The target is a regulator protein from Rhodospirillales.

Target sequence: MTTNRDVMLVDSDRLFCAALAALLDTTVFRISAEFSNLADATNAIRQGRRPDLILLNLQSGNPEELGHLKLLRSTASQARMVVLASEMTPQVLSGALQCGADGCLNKTMSCEALQRSLHLVMLGEAVFPRGIADLLMRSAVVDEPAAPASSAAPPALGNELSKREIEILRCLLGGQSNKAIARNLNITESTVKMHFKNVMRKIRAQNRTQAAVWAIQHGISPRLSA

Starting minibinder sequence: DRSSRRISLREFLDRFREFLRAYERFRRSGSADDFDRFRPVFRRFLSYFRDSADTSPKFPPDGDDDFLVFSPGTFDDLEDAFNDLSREFRRRQ

Folding the sequences together gives this model.
């Protein structure tokens, strides 16, 4: 019993697209549509195309590109979405996170790792480079080269997050799965999911990626797996 | 000469990775030197796998997943994309 996955590919690099189609021809991922830009992909979805997975390139993560990505995300709310990047810059990574992508992968990663990452995304996991928090912190440090310090935490503007909810966000930033979080906090996976639901509601996040971006923006430090 | 050799998945992935790394170096630099390094890598990749490709159905008949079956025209599409890239690069030089 096969579970073929319908893939929409969005990238202006025709050679890369042809190469990726050849690679994925060996897998359950079937590229059924290719577009050179995000606007055309969005239009196709509005006209009824329903991919299981969208693979897309962000060139620089500039505001215009991110506007198109946000529109695509909202238009294709049922699809998994993965950014493929030639260079994993803080701008590209931050854009993928802010727009709710389910993963951000380097185009130069091994083909086996790419295939495994796409399978994990289809199972509902978020797949991002190790050290995601470090990359985003480097972006902030570059903007403030000499300010060690006593940065005041931004004030909580609405609902207080509980101690447990903050710890779950720290584990999320550390790249931990729900199972890993449950082990590290000595609680059930069911309880982890409940806490995520409450956190999502309190911070107005739509998915794990948005929660991670919120946590970074609010000064929460990652907790790495012990 | 057409050989219907089966190609192992591992060998394909290794050669594919080599091709992609050379291509990404060229994409980052845009230089003629990196294009000249990339071109023979692509040509060897294409020739090796085109001559070895099997046009049989995509499912392995015995459940042996170590070997590849490609859709018809897969490598023609790759070659067409490369030729377009090459023409565009020359136009910009």
């Amino acid at each position: 019993m096969t579970t073929n996955r319908d893939v929409m590919l969005v990238d202006s690099d025709r050679l890369f697209c042809a190469a990726l189609a050849a690679l994925l021809d060996t897998t359950v991922f079937r590229i059924s549509a290719e577009f050179s830009n995000l606007a055309d992909a969005t239009n196709a979805i509005r006209q009824g195309r329903r991919p299981d997975l969208i693979l897309l390139n962000l060139q620089s993560g500039n505001p215009e590109e991110l506007g198109h990505l946000k529109l695509l995300r909202s238009t294709a709310s049922q699809a998994r979405m993965v950014v493929l990047a030639s260079e994993m810059t803080p701008q590209v990574l931050s854009g993928a996170l802010q727009c709710g992508a389910d993963g951000c992968l380097n185009k130069t990663m091994s083909c086996e790792a790419l295939q495994r990452s796409l399978h994990l995304v289809m199972l509902g996991e978020a797949v991002f480079p190790r050290g995601i928090a470090d990359l985003l912190m480097r972006s902030a440090v570059v903007d403030e080269p000499a300010a060690p310090a006593s940065s005041a935490a931004p004030p909580a503007l609405g609902n207080e997050l509980s101690k447990r909810e903050i710890e779950i966000l720290r584990c999320l930033l550390g790249g931990q799965s729900n199972k890993a979080i449950a082990r590290n906090l000595n609680i059930t996976e069911s309880t982890v999911k409940m806490h995520f639901k409450n956190v999502m509601r309190k911070i107005r996040a739509q998915n794990r990626t948005q929660a991670a971006v919120w946590a970074i923006q609010h000064g929460i430090s990652p907790r790495l797996s012990a | 000469d057409r050989s219907s050799r089966r190609i192992s998945l591992r060998e394909f992935l290794d050669r594919f990775r080599e091709f992609l790394r050379a291509y990404e170096r060229f994409r980052r630099s845009g230089s003629a030197d990196d294009f000249d390094r990339f071109r023979p890598v692509f040509r060897r990749f294409l020739s090796y796998f085109r001559d070895s490709a099997d046009t049989s159905p995509k499912f392995p008949p015995d459940g042996d997943d170590d070997f590849l079956v490609f859709s018809p025209g897969t490598f023609d599409d790759l070659e067409d994309a490369f030729n377009d890239l090459s023409r565009e690069f020359r136009r910009r030089q």

All structures and binding effects described here are computed, not measured.

The L78M replacement, in binder helix 3, is expected to leave affinity essentially unchanged. Methionine packs against target A18 and A19 as leucine does, suggesting that either flexible, nonpolar side chain suits this surface. The starting design remains the current lead.

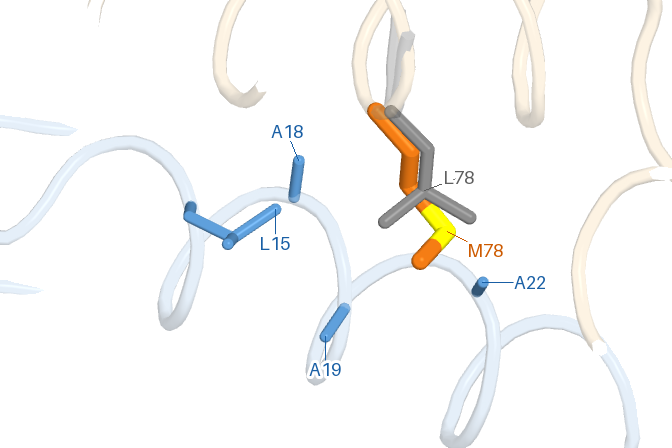
L78M near target L15, A18, A19 and A22, with the old side chain gray, the new one orange and target residues blue. Each close-up shows one of several predicted models, with close polar atoms joined by dashes; only those that persist from model to model count as bonds in the text.

A81M, also in helix 3, is expected to hurt binding and is dropped. The alanine lies against target R14 and L15, whereas the mutant cannot be placed reliably on the target. There may be too little room for a longer side chain.

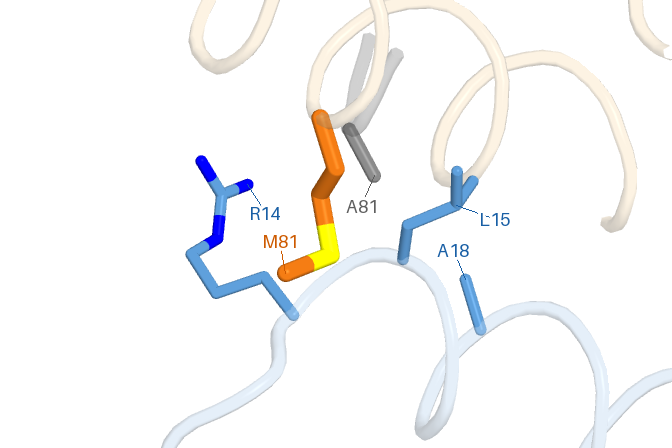
A81M overlaid on the earlier pose, with target R14, L15 and A18.

With L78Y, affinity is expected to fall. Leucine's fit against target A18 and A19 gives way to an uncertain binding mode, perhaps because a rigid ring with a polar tip adapts less readily than methionine. L78 stays.

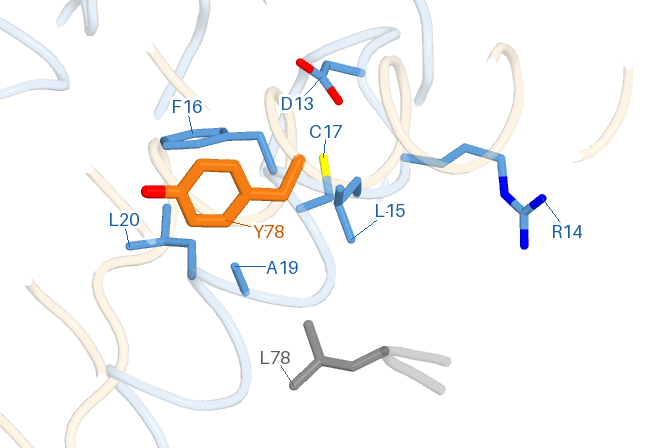
L78Y overlaid on the earlier pose, near target L15, F16 and A19.

The double mutant F12Y/F19Y, in binder helix 1, is expected to reduce affinity and is set aside. F12 normally touches target L23, and F19 touches target L15 and A19; the mutant has no dependable placement. Adding hydroxyls to nonpolar contacts may be costly, but the two effects cannot be separated.

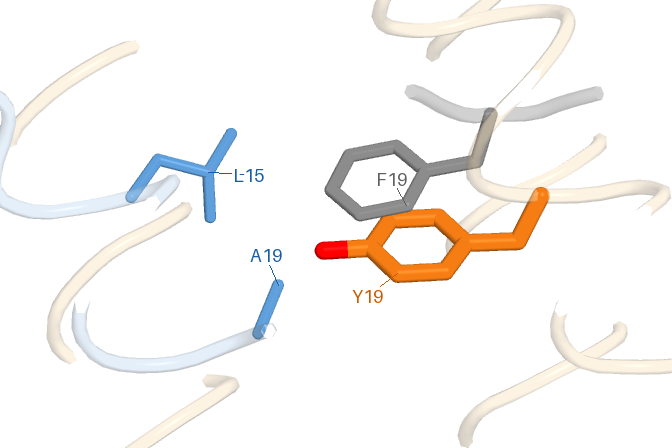
F19Y with target L15 and A19.

No appreciable effect on binding is expected from K58A. This binder loop lysine only grazes target R30, and alanine makes no lasting contact. Binder R28 gains a hydrogen bond to the backbone of target S86, without evident benefit, and the current lead stands.

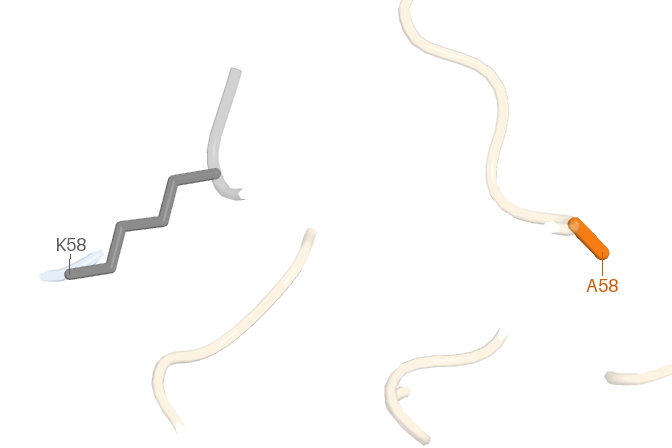
K58A, with the previous binder overlaid on the new pose.

Binding is expected to suffer with A81S, which is discarded. Alanine's contacts with target R14 and L15 give way to an unresolved arrangement. Serine is small, so bulk alone cannot explain both results here; the site seems to prefer a residue that is both small and nonpolar.

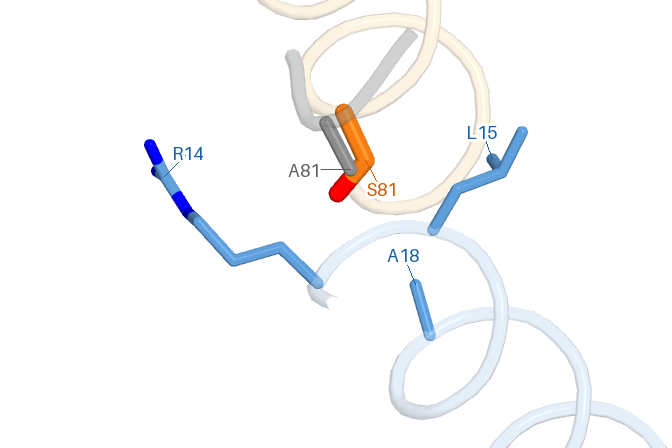
A81S with target R14, L15 and A18.

F19R is expected to reduce affinity. The mutant has no well-defined position on the target, plausibly because a charged group replaces the ring covering nonpolar target L15 and A19. The phenylalanine is kept.

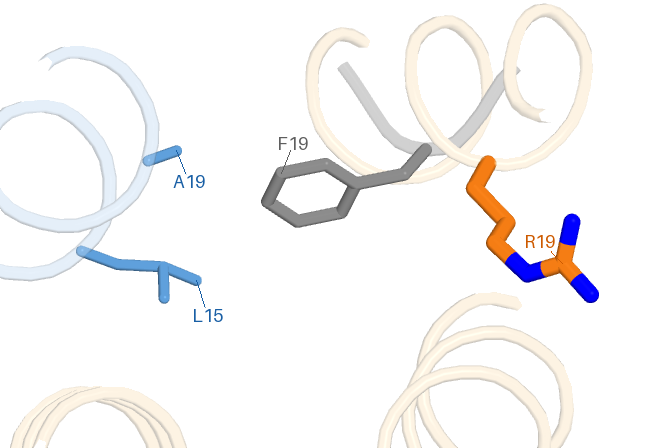
F19R overlaid on the earlier pose, with target L15 and A19.

The L78K mutant is expected to bind more weakly and is not retained. How it would dock is unclear. Lysine is flexible like methionine, but target A18 and A19, which leucine covers, offer no side-chain partner for its charge.

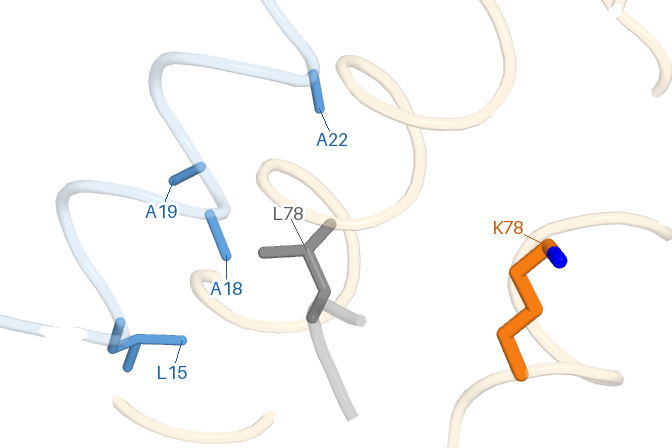
L78K overlaid on the earlier pose, with target L15, A18, A19 and A22.

R21H, in helix 1, is expected neither to help nor to hurt. Arginine has no persistent target contact and histidine merely brushes target T108, consistent with a peripheral position. The current lead is unchanged.

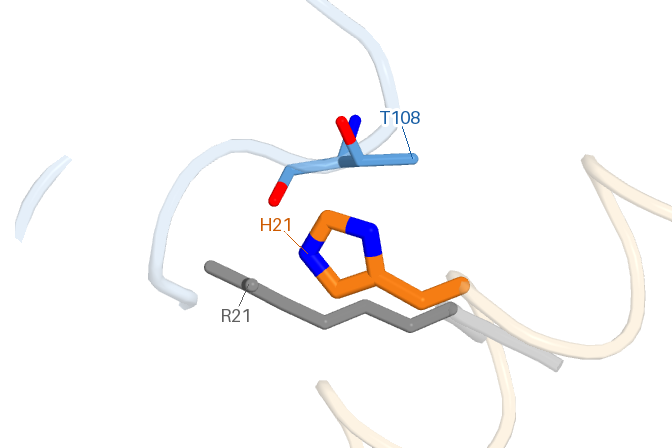
R21H with target T108.

For D77E, in helix 3, expected affinity stays about the same. Both acidic side chains make only glancing contact with target A18, so the extra methylene appears to add nothing. D77 remains.

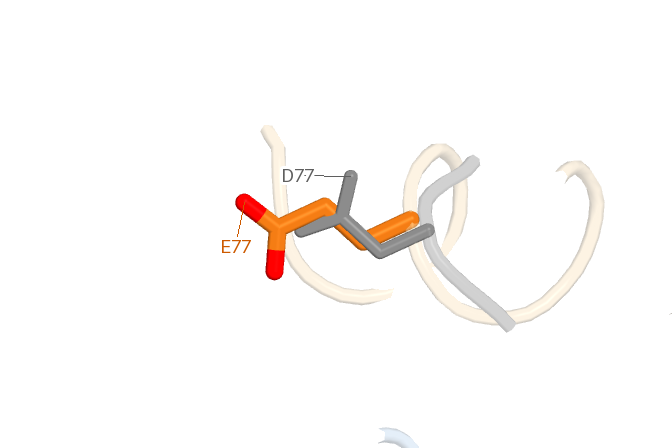
Close-up of D77E, with no target residue near enough to be drawn.

Replacement F19V is expected to hurt and is rejected. The modelled complex becomes unreliable even though valine is nonpolar. Covering target L15 and A19 therefore seems to require phenylalanine's size or shape as well as its hydrophobicity.

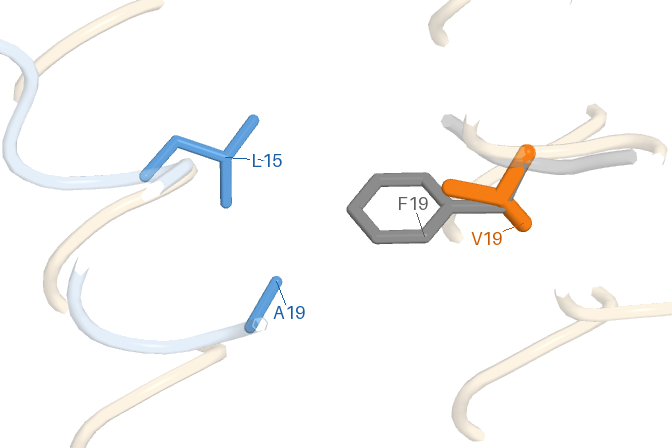
F19V overlaid on the earlier pose, with target L15 and A19.

Together, F38W and S71H are expected to reduce affinity, and neither is adopted. In the current lead, F38 of helix 2 rests on target L15, while loop residue S71 hydrogen-bonds to target D25, including through backbone. No clear binding mode emerges for the mutant. Either larger side chain could be responsible.

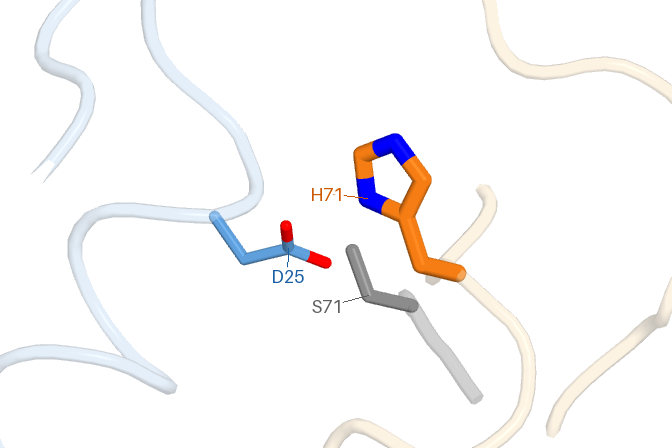
S71H with target D25.

L20I, in helix 1, is expected to enhance affinity. Leucine only skims target F16, A19 and K107, whereas isoleucine packs against target F16 and T108, suggesting that branching nearer the backbone fits better. Binder R17 also gains contact with target S110, although binder E24 comes close to the like-charged target D13. This mutant becomes the current lead.

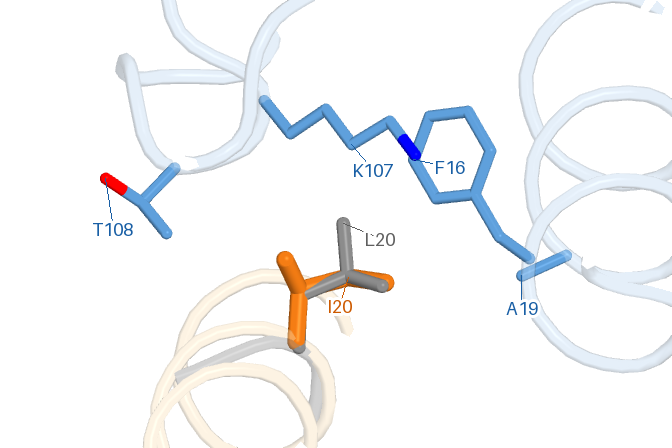
L20I with target F16, A19, K107 and T108.

On this new background, L78Y is expected to hurt binding severely. Leucine's packing on target A18 and A19 again gives way to an uncertain complex, so I20 evidently does not compensate for tyrosine here. L78 is retained.

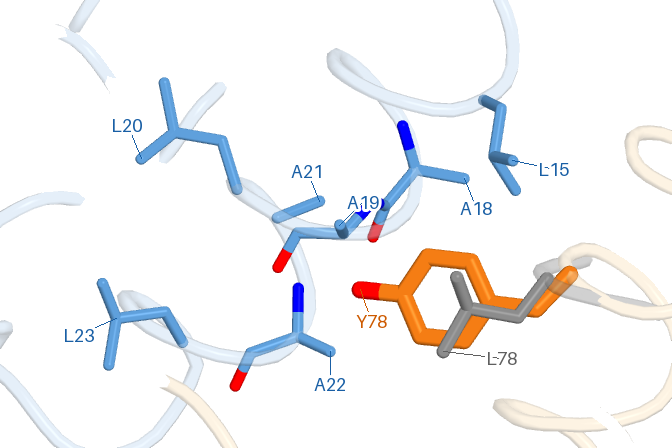
L78Y overlaid on the earlier pose, near target L15, A18, A19 and A22.

A large gain in affinity is expected from R17E, in helix 1. Arginine packs only on target S110; glutamate keeps that contact, adds packing on target C111 and hydrogen-bonds to the C111 backbone. Its carboxylate can accept a bond from a backbone amide, which arginine's side chain cannot, and this may explain the gain. Meanwhile, binder R27 loses both its hydrogen bond to target S86 and its proximity to the like-charged target K107. E17 joins I20 in the current lead.

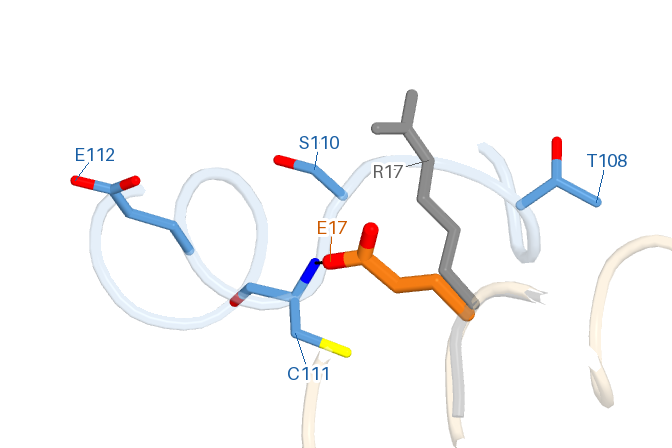
R17E with target T108, S110, C111 and E112.

The I20A/Y23F mutant, also in helix 1, is expected to reduce affinity sharply and is dropped. I20 contacts target T108, while Y23 packs on target D13 and L15 and hydrogen-bonds to D13. The mutant has no trustworthy placement. Shortening the isoleucine, removing the tyrosine hydroxyl or both could account for the loss.

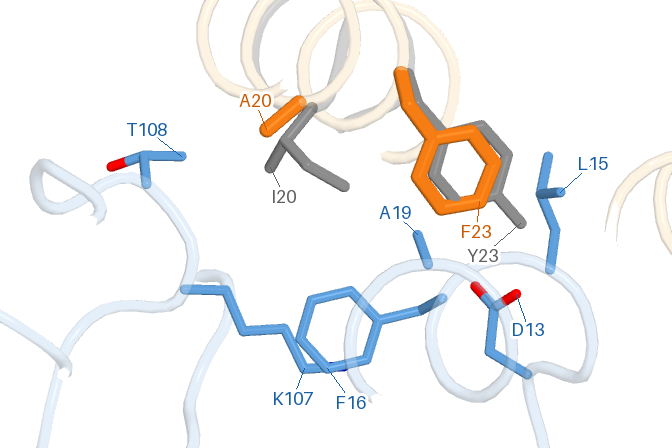
I20A and Y23F with target D13, L15, F16, A19, K107 and T108.

Combining L13E and D14R in helix 1 is expected to help. Binder E13 preserves leucine's packing on target C111 and adds a hydrogen bond to target Q115, whose amide suits a carboxylate partner. Binder position 14 makes no stable target contact before or after, and binder F12 loses contact with target T26. The new bond is a plausible explanation, but neither replacement is tested alone. Both enter the current lead.

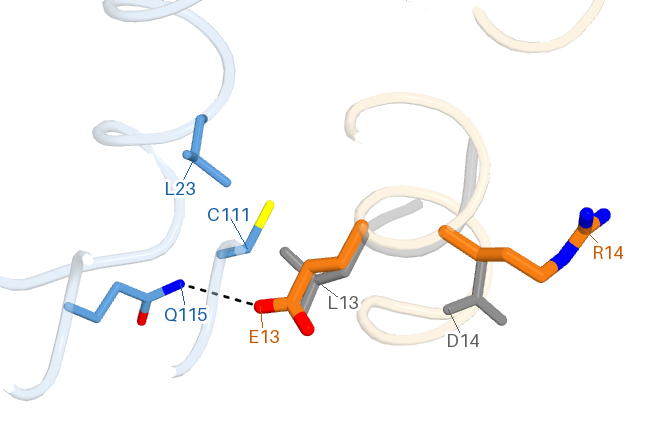
L13E and D14R with target L23, C111 and Q115.

F19E is expected to weaken binding greatly and is not kept. With a carboxylate replacing the ring on target L15 and A19, docking is again uncertain. Together with the arginine and valine results, this suggests a need for a large, nonpolar side chain.

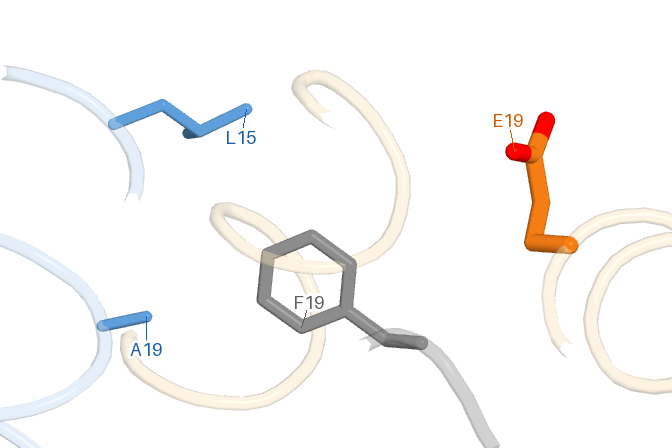
F19E overlaid on the earlier pose, with target L15 and A19.

The best design overall carries L13E, D14R, R17E and L20I. Its interface is modelled with confidence, and it is expected to bind far better than the starting design.

Final minibinder sequence: DRSSRRISLREFERRFEEFIRAYERFRRSGSADDFDRFRPVFRRFLSYFRDSADTSPKFPPDGDDDFLVFSPGTFDDLEDAFNDLSREFRRRQ

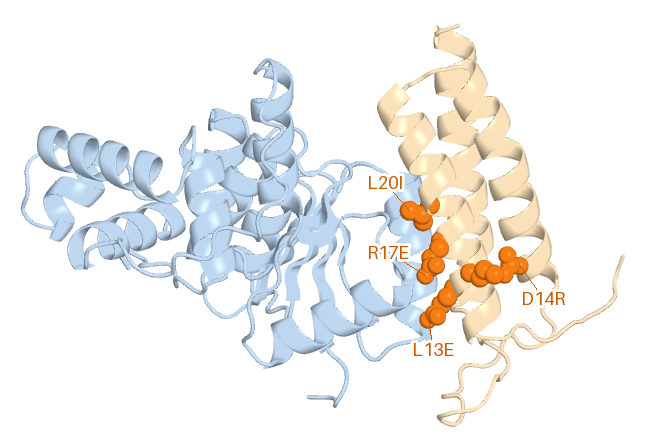
The final complex, with the target pale blue, the binder pale orange and side chains that differ from the start as orange spheres.

The predictions favor a closely fitted nonpolar core over the target helix bearing L15, A18, A19, A22 and L23. At binder position 19 they favor phenylalanine, at 78 leucine or methionine, and at 81 alanine. Isoleucine is preferred to leucine at binder position 20, against target F16 and T108. Binder F12, F16, F38 and F42 add aromatic packing, although none is tested individually.

Around this core, the predictions favor polar side chains with specific partners. The clearest case is binder E17, bonded to the target C111 backbone; binder E13, bonded to target Q115, is supported only in combination with D14R. The modelled interface also retains hydrogen bonds from binder Y23 to target D13 and binder S71 to target D25, plus salt bridges from binder R27 to target D13 and binder D84 to target R14, whose separate contributions are unknown.

The replacements to avoid, according to the predictions, are charged or smaller residues at binder position 19, tyrosine or lysine at 78, and larger or polar residues at 81. Those tried at peripheral binder positions 21, 58 and 77 are expected to make little difference.